Editing a nanobody against a Prevotella ComF family protein

The target is a ComF family protein from Prevotella, possibly just one domain of it, and the binder is a nanobody. All the structures here, and all the effects on binding, come from computer prediction, with nothing measured at the bench.

Target sequence: MDNSTARLFWGIAKIERCASWIDYESHTSCAKAIYALKYGNRPDIGFALGQLVADEMQPTGFFDGIDCIVPLPLHRKRQRERGYNQSREFALGLCSVLHIDLCDDAVERLRNTKSQASLVHGERSTNIKDAFGVVRPEALNGKHVLMVDDIVTTGATLSECIKAINKDTDARVSVLTIGRAKH

Starting nanobody: QVQLQESGGGLVQAGGSLRLSCTASGRTSNIDMSGWFRQAPGKDREFVAAIRTSGGETDNAGSVKGRFTISRDNAKNTVYLQMNSLKPEDTAVYYCAALVDLVGGGFAYKVYWGQGTQVTVSS

Here is the predicted structure of the unmutated complex.
């Protein structure tokens, strides 16, 4: 069964809606070309892509009833290396068209203190994944939130974030990714 | 617009079998895929098996491959999960899910969930 958007669903606990932009544009090469050529290290392209995605997907009703957009928090190491979060830039582009609030301060990646003291492997290679915490649950409670992420291979990181939201809030969660690598 | 009702859960001895049913009602013509998920106490909900409405293509999680079989009766709008060689670690609430394709092409889905049915496997 080869359906990238459905396979994202399989990796995620409880969600309301899911979509992958690259799969939406599978009938055109334009979005794939933009993604492949421009995405790296260009926050202005991330923002513009968010606007494009919002314009093209809004008529489908995918965004109906979404109260806020939550970009997946970037690894602290990656944030220092890039100076920006691509998922946040994409989310800002969406927000600018959809007039939906950005919520980028309710969910954080938590430092795994055990991985520094007791683990043999780095965070990527252990049974202990990056933990996520909901630091401002009042910003999410009672809301339908849209999690956005840039590139998804297995959905494992996104799934851990959604699990944290589902554990600590009563938010309803939907998912949108810029792209999904085929396995 | 889609309602899902699970049935068939219960208590069973290790090595035994159960068959779960999930009947869909409402606007069922747009269901592209159906599936089963499970959630044990204190654990996250996890994928078990899926079946495409058209053509009947199936997929199973590795942990249940060879033991669980998903199938569909299109006339009854019912999806089944045949669970064989059950183990205590299969104990969970089993949820039916239906994926409605919002726009065609399989890129965006609305997910409908059933209420769940308990499966308990005793050792």
């Amino acid at each position: 069964m080869d359906n990238s958007t459905a396979r994202l669903f399989w990796g995620i606990a409880k969600i309301e809606r899911c979509a992958s932009w690259i799969d939406y544009e599978s009938h055109t090469s334009c979005a794939k070309a933009i993604y492949a050529l421009k995405y790296g290290n260009r926050p202005d392209i991330g923002f513009a892509l968010g606007q494009l995605v919002a314009d093209e997907m809004q008529p489908t009703g995918f965004f109906d009833g979404i109260d806020c957009i939550v970009p997946l928090p970037l690894h602290r190491k990656r944030q220092r290396e890039r100076g920006y979060n691509q998922s946040r830039e994409f989310a800002l582009g969406l927000c600018s068209v959809l007039h939906i609030d950005l919520c980028d301060d309710a969910v954080e990646r938590l430092r795994n203190t055990k991985s520094q003291a007791s683990l043999v492997h780095g965070e990527r290679s252990t049974n202990i994944k990056d933990a996520f915490g909901v630091v401002r649950p009042e910003a999410l409670n009672g809301k339908h939130v849209l999690m956005v992420d840039d590139i998804v291979t297995t959905g494992a990181t996104l799934s851990e974030c959604i699990k944290a939201i589902n554990k600590d809030t009563d938010a309803r969660v939907s998912v949108l990714t810029i792209g999904r690598a085929k396995h | 617009q889609v309602q899902l009702q699970e049935s068939g859960g219960g208590l069973v001895q290790a090595g035994g079998s159960l068959r779960l049913s999930c009947t869909a009602s409402g606007r069922t013509s747009n269901i592209d895929m159906s599936g089963w998920f499970r959630q044990a106490p204190g654990k996250d909900r996890e994928f078990v098996a899926a079946i495409r409405t058209s053509g009947g293509e199936t997929d199973n999680a590795g942990s249940v491959k060879g033991r669980f079989t998903i199938s569909r009766d299109n006339a009854k709008n019912t999806v089944y999960l045949q669970m064989n060689s059950l183990k205590p670690e299969d104990t969970a609430v089993y949820y039916c899910a239906a994926l409605v394709d919002l726009v065609g092409g399989g890129f965006a889905y609305k997910v409908y969930w059933g209420q769940g049915t308990q499966v308990t496997v005793s050792s």

Residues are numbered sequentially along each chain, without an antibody numbering scheme. The starting design lays its CDR3 loop along the target's E16 to S20 stretch, where binder F107, Y109 and V111 form backbone hydrogen bonds with target S20, C18 and E16. Binder M33, F37, F47 and A50 gather around W10, on a helix near the target's N-terminus. Salt bridges join binder D59 to target R7 and binder D44 to target K163.

Each variant edits the nanobody and is compared with the working design, meaning the best one so far.

1. F107->S + Y109->R is expected to be a much weaker binder. In the starting design, the CDR3 residue F107 rests against target A19, D23, Y24 and M57, while Y109 covers target T5, A6 and C18. The variant has no reliable predicted pose, so its contacts are unknown. Trading both rings for a small polar group and a charge probably removes too much hydrophobic contact.

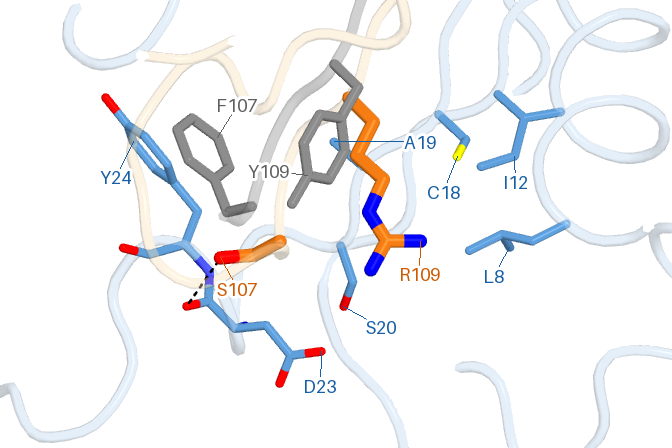
F107->S + Y109->R near target C18, A19, S20, D23 and Y24, with old side chains in gray, new ones in orange and target residues in blue. Here and below, any dashes link polar atoms that lie close in one sampled model; the text counts only contacts that most of the models share.

2. With F107->V + Y109->V, the nanobody is again expected to bind far more weakly, and the prediction cannot place it with confidence. Valine is hydrophobic and comfortable in a strand, but it lacks the reach of a ring. Nonpolar character alone seems insufficient for at least one of these positions. The starting design stays in place.

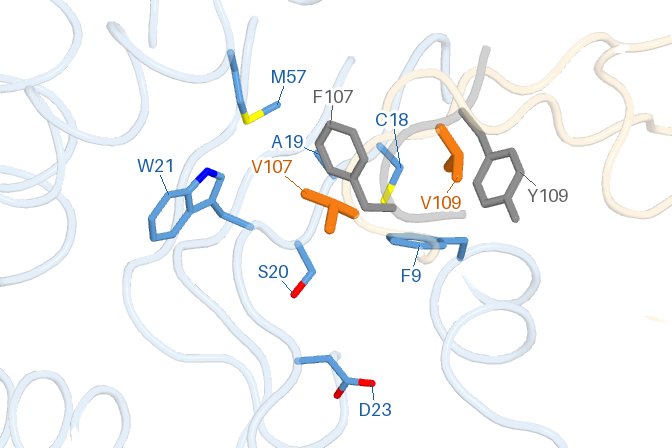
F107->V + Y109->V beside target C18, A19, S20, D23 and M57.

3. D59->Y + A108->M also gives a much weaker predicted binder. Tyrosine cannot keep the salt bridge from D59, in CDR2, to target R7, and methionine may be too long for the spot where A108 meets target A19. No dependable pose emerges to distinguish these explanations.

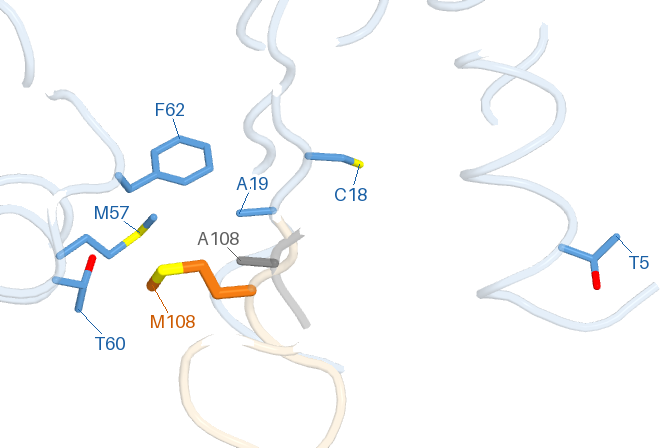
A108->M among target C18, A19, M57, T60 and F62.

4. R52->D + F107->A + K110->Q is expected to be a stronger binder. Binder K110 only brushed target E16 and R17, whereas Q110 lies against R17 and hydrogen bonds to both it and the E16 backbone. A neutral amide plausibly suits an arginine neighbour better than another positive charge does. Binder A107 gives up target A19 and M57 but keeps D23, Y24 and the backbone bond to S20, and the adjacent binder G106 now bonds to target T5. In CDR2, D52 only skims target M1 and N3, where arginine had leaned on M1. The credit cannot be divided, and all three edits enter the working design.

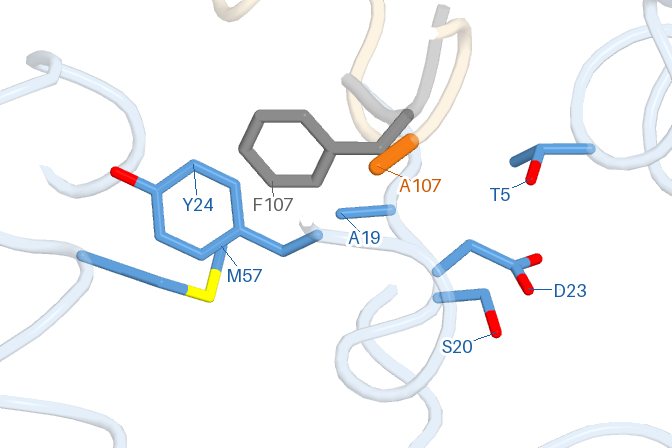
F107->A with target T5, A19, S20, D23, Y24 and M57.

5. S34->N + A107->V is expected to bind about as well as the working design. Position 34, in CDR1, hardly reaches target W10 with either side chain. Binder V107 keeps the S20 backbone bond and exchanges target D23 and Y24 for W21, while small gains and losses elsewhere seem to cancel. Neither edit is kept. Since valine is tolerated here, suspicion for variant 2 moves toward the loss of Y109.

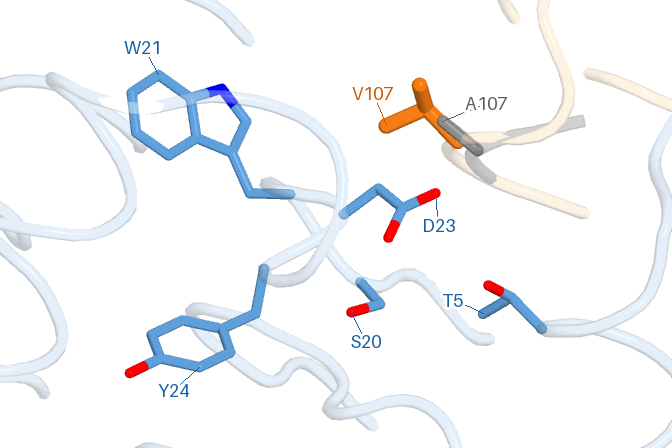
A107->V next to target S20, W21, D23 and Y24.

6. For L102->T + G105->F, the expectation is a weaker binder. In CDR3, F105 finds target Y24 and H27, where glycine only grazed E25, and binder D52 gains a salt bridge to target R7. However, T102 loses the leucine's contact with target F62, and binder Q110 stops packing against target R17. The new ring may not repay those losses, or the loop may need glycine's flexibility.

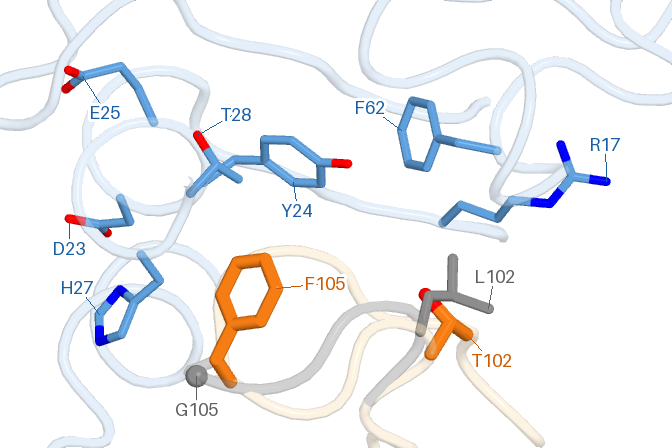
L102->T + G105->F with target R17, Y24, E25, H27 and F62.

7. M33->A + E57->D + A107->P is likewise expected to weaken binding. In CDR1, A33 retains only a slight touch on target W10, where methionine reached both N3 and W10. In CDR2, the shorter D57 drops the glutamate's salt bridge to target R7. Binder P107 keeps a backbone bond to target S20 but leaves D23 and Y24, and the bond from binder G106 to target T5 disappears. Proline's rigid ring may distort the loop, though this variant alone cannot single it out.

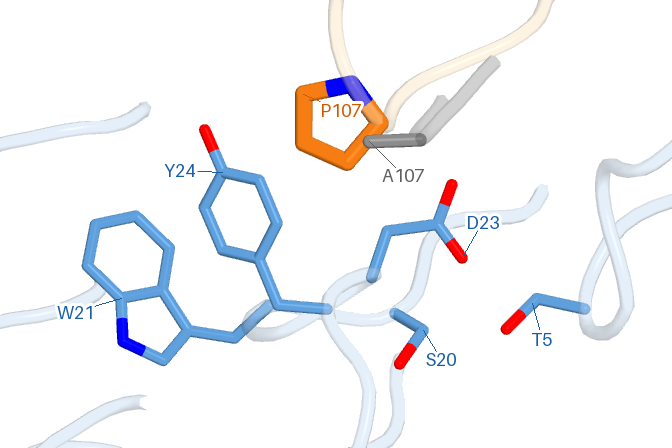
A107->P near target T5, S20, D23 and Y24.

8. A much weaker binder is expected from L102->E + V103->P, which yields no trustworthy pose. In the working design, these CDR3 positions cover a largely hydrophobic patch, with L102 on target F62 and V103 on target Y24 and T60. A carboxylate is a poor partner for phenylalanine, and proline restricts the backbone, so either edit could be responsible.

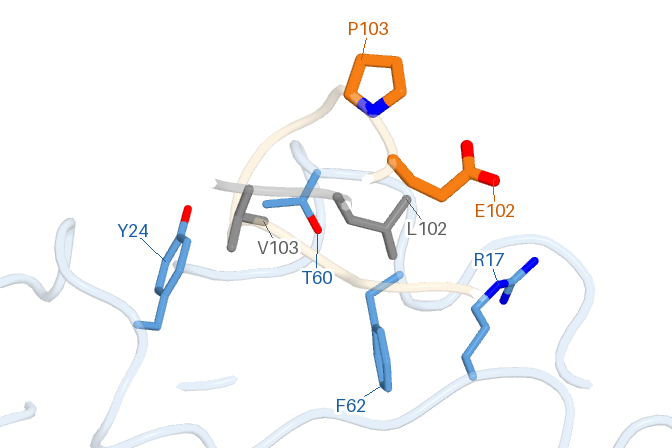
L102->E + V103->P laid onto the working design's pose, with target R17, Y24, T60 and F62.

9. G35->F + A107->W is expected to be a weaker binder. Binder F35 packs against target W10, which glycine scarcely touched, and W107 extends the alanine's reach to target A19, M57 and T60. Meanwhile, binder V103 loses target Y24 and binder A108 loses target A19. The large rings may be displacing their neighbours from useful contacts.

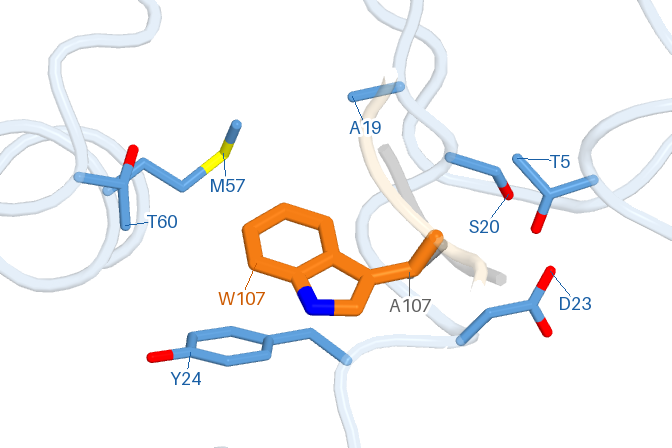
A107->W against target A19, D23, Y24, M57 and T60.

10. G35->A + Y109->L leaves the nanobody a far weaker predicted binder. Binder A35, like glycine, only just meets target W10. Binder L109 keeps target A6 and the backbone bond to C18 but no longer covers T5. Binder L99 and A108 also lose target A6 and A19, respectively, although binder D44 gains a salt bridge to target K163. The tyrosine ring probably fills the space between helix and strand better than leucine, though the visible changes are modest for so large a drop.

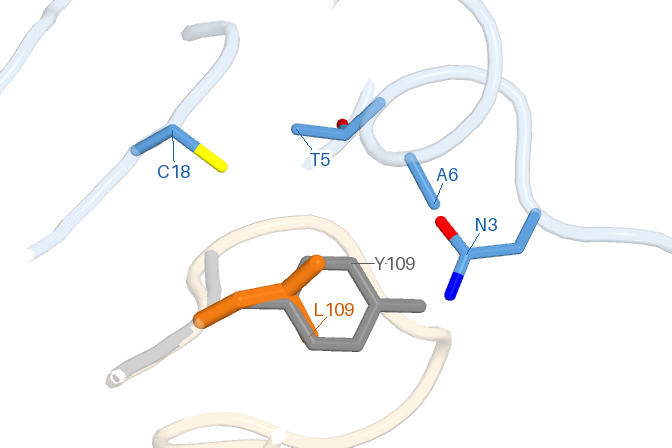
Y109->L with target N3, T5, A6 and C18.

11. G106->A + Y109->R is expected to bind much more weakly. Binder A106 loses the glycine's backbone bond to target T5 and only brushes M57 and T60. Binder R109 holds the C18 backbone bond but packs against target N3 and A6 instead of T5, A6 and C18. The pose moves, taking binder F47 off target W10 and binder V103 off target Y24 and T60. Every replacement of Y109 so far has come with a large predicted loss, although always alongside another edit.

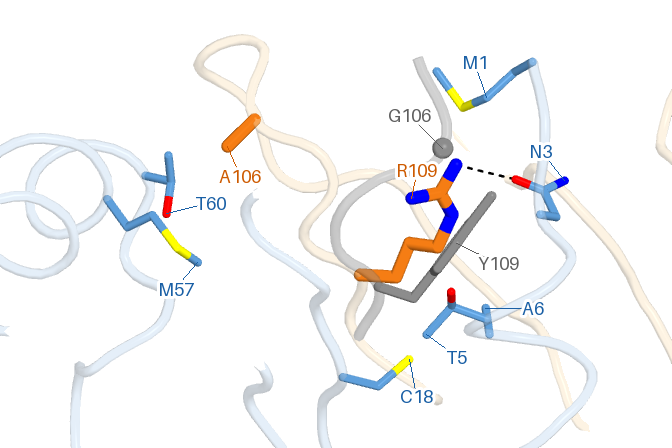
G106->A + Y109->R near target N3, T5, A6, C18, M57 and T60.

12. M33->A + L102->M is expected to make a stronger binder. Binder M102 keeps the leucine's contact with target F62 and adds R17, plausibly because a flexible, unbranched chain can lie along the arginine's hydrocarbon stem. Binder A33 again gives up target N3 and most of its hold on W10. That makes M102 the likelier source of the gain, without proving it. Both edits join the working design.

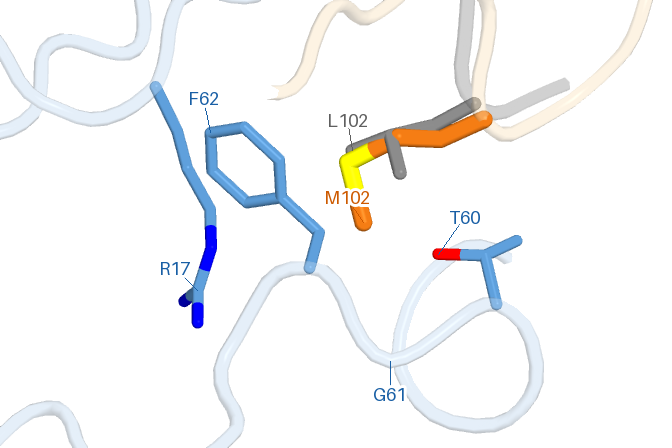
L102->M beside target R17, T60, G61 and F62.

13. With G106->L + A108->V, a much weaker binder is expected. Binder L106 trades the backbone bond to target T5 for contact with Y24, and V108 moves from target A19 to Y24 and F62. The nanobody settles differently: despite some new contacts, its framework residue F37 loses target F9 and A13, and its F47 loses target W10. Together with variants 3 and 11, this suggests little room for bulk around positions 106 and 108.

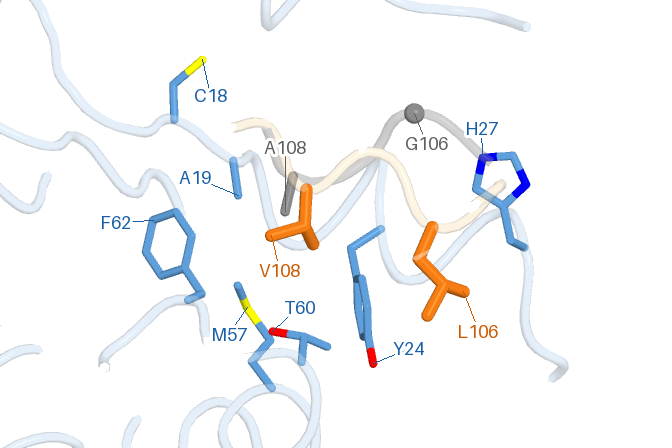
G106->L + A108->V among target A19, Y24, M57, T60 and F62.

14. E57->D + L99->W is expected to be a stronger binder. In CDR3, W99 packs against target A6 and W10 but drops the leucine's contact with F9. Binder D57 loses the glutamate's hydrogen bond to the target M1 backbone and only grazes R7 and W10. Binder F37 and V111 also leave target F9, while binder A33, F37 and R45 gain target W10, I12 and A13, respectively. The broad indole may seat the nanobody better on the helix, but the contacts do not clearly explain the gain. Both edits carry forward. With A33 and D57 now accepted, proline looks the likeliest problem in variant 7.

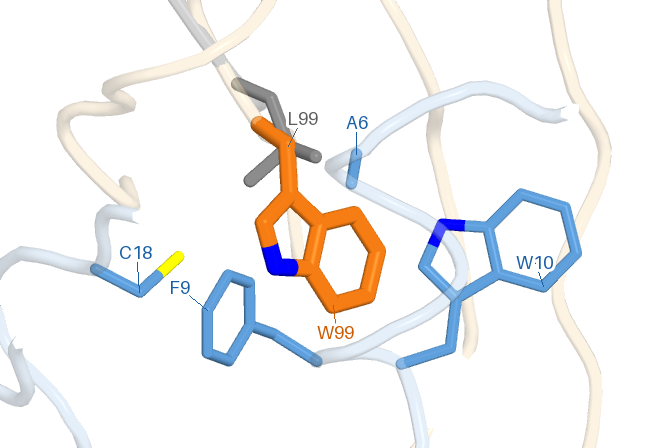
L99->W with target A6, F9, W10 and C18.

15. A50->P + I51->S is expected to give a weaker binder. In CDR2, P50 still meets target W10, while S51 loses the isoleucine's faint contact with it. Binder F37, F47 and D59 lose target I12, G11 and W10, respectively. Position 51 usually helps pack a nanobody's core, so a polar residue there, next to a proline, may unsettle the binding face.

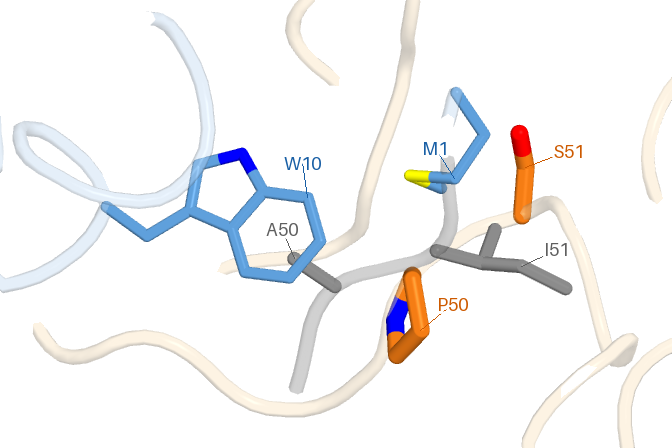
A50->P + I51->S near target M1 and W10.

The best design is variant 14, which carries M33->A + R52->D + E57->D + L99->W + L102->M + F107->A + K110->Q. It has a confidently predicted interface and is expected to be a much stronger binder than the starting design.

Final nanobody: QVQLQESGGGLVQAGGSLRLSCTASGRTSNIDASGWFRQAPGKDREFVAAIDTSGGDTDNAGSVKGRFTISRDNAKNTVYLQMNSLKPEDTAVYYCAAWVDMVGGGAAYQVYWGQGTQVTVSS

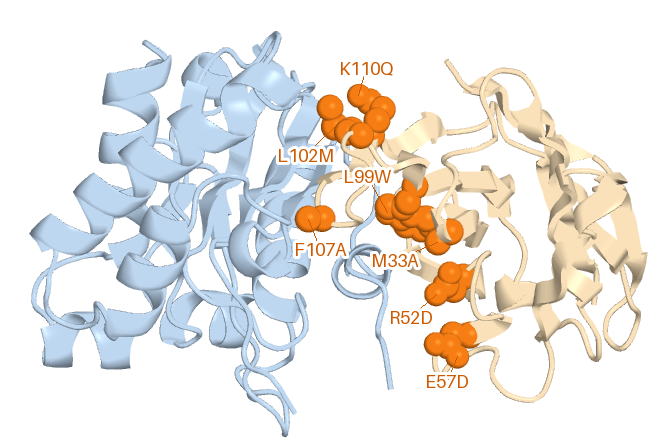
The whole final complex, with the target in pale blue, the nanobody in pale orange and the side chains that differ from the start as orange spheres.

For this target, the predictions favor a CDR3 that pairs its backbone with target E16, C18 and S20, through binder positions 111, 109 and 107. They favor tyrosine at binder 109 over target T5 and A6, glycine at 106, and small residues at 107 and 108. Target R17 suits a neutral hydrogen-bonding partner such as binder Q110, and the patch of target Y24, T60 and F62 suits nonpolar side chains such as binder M102 and V103. Target W10 is best surrounded by binder W99, F47, A33 and A50, with binder F37 on target I12 and A13.

Because the edits came in groups, the cautions are inferences: avoid replacing binder Y109, enlarging 106 or 108, making 102 polar, or putting proline at 50, 103 or 107. Extra bulk that gains contacts while dislodging its neighbours tends to be a poor trade in these predictions.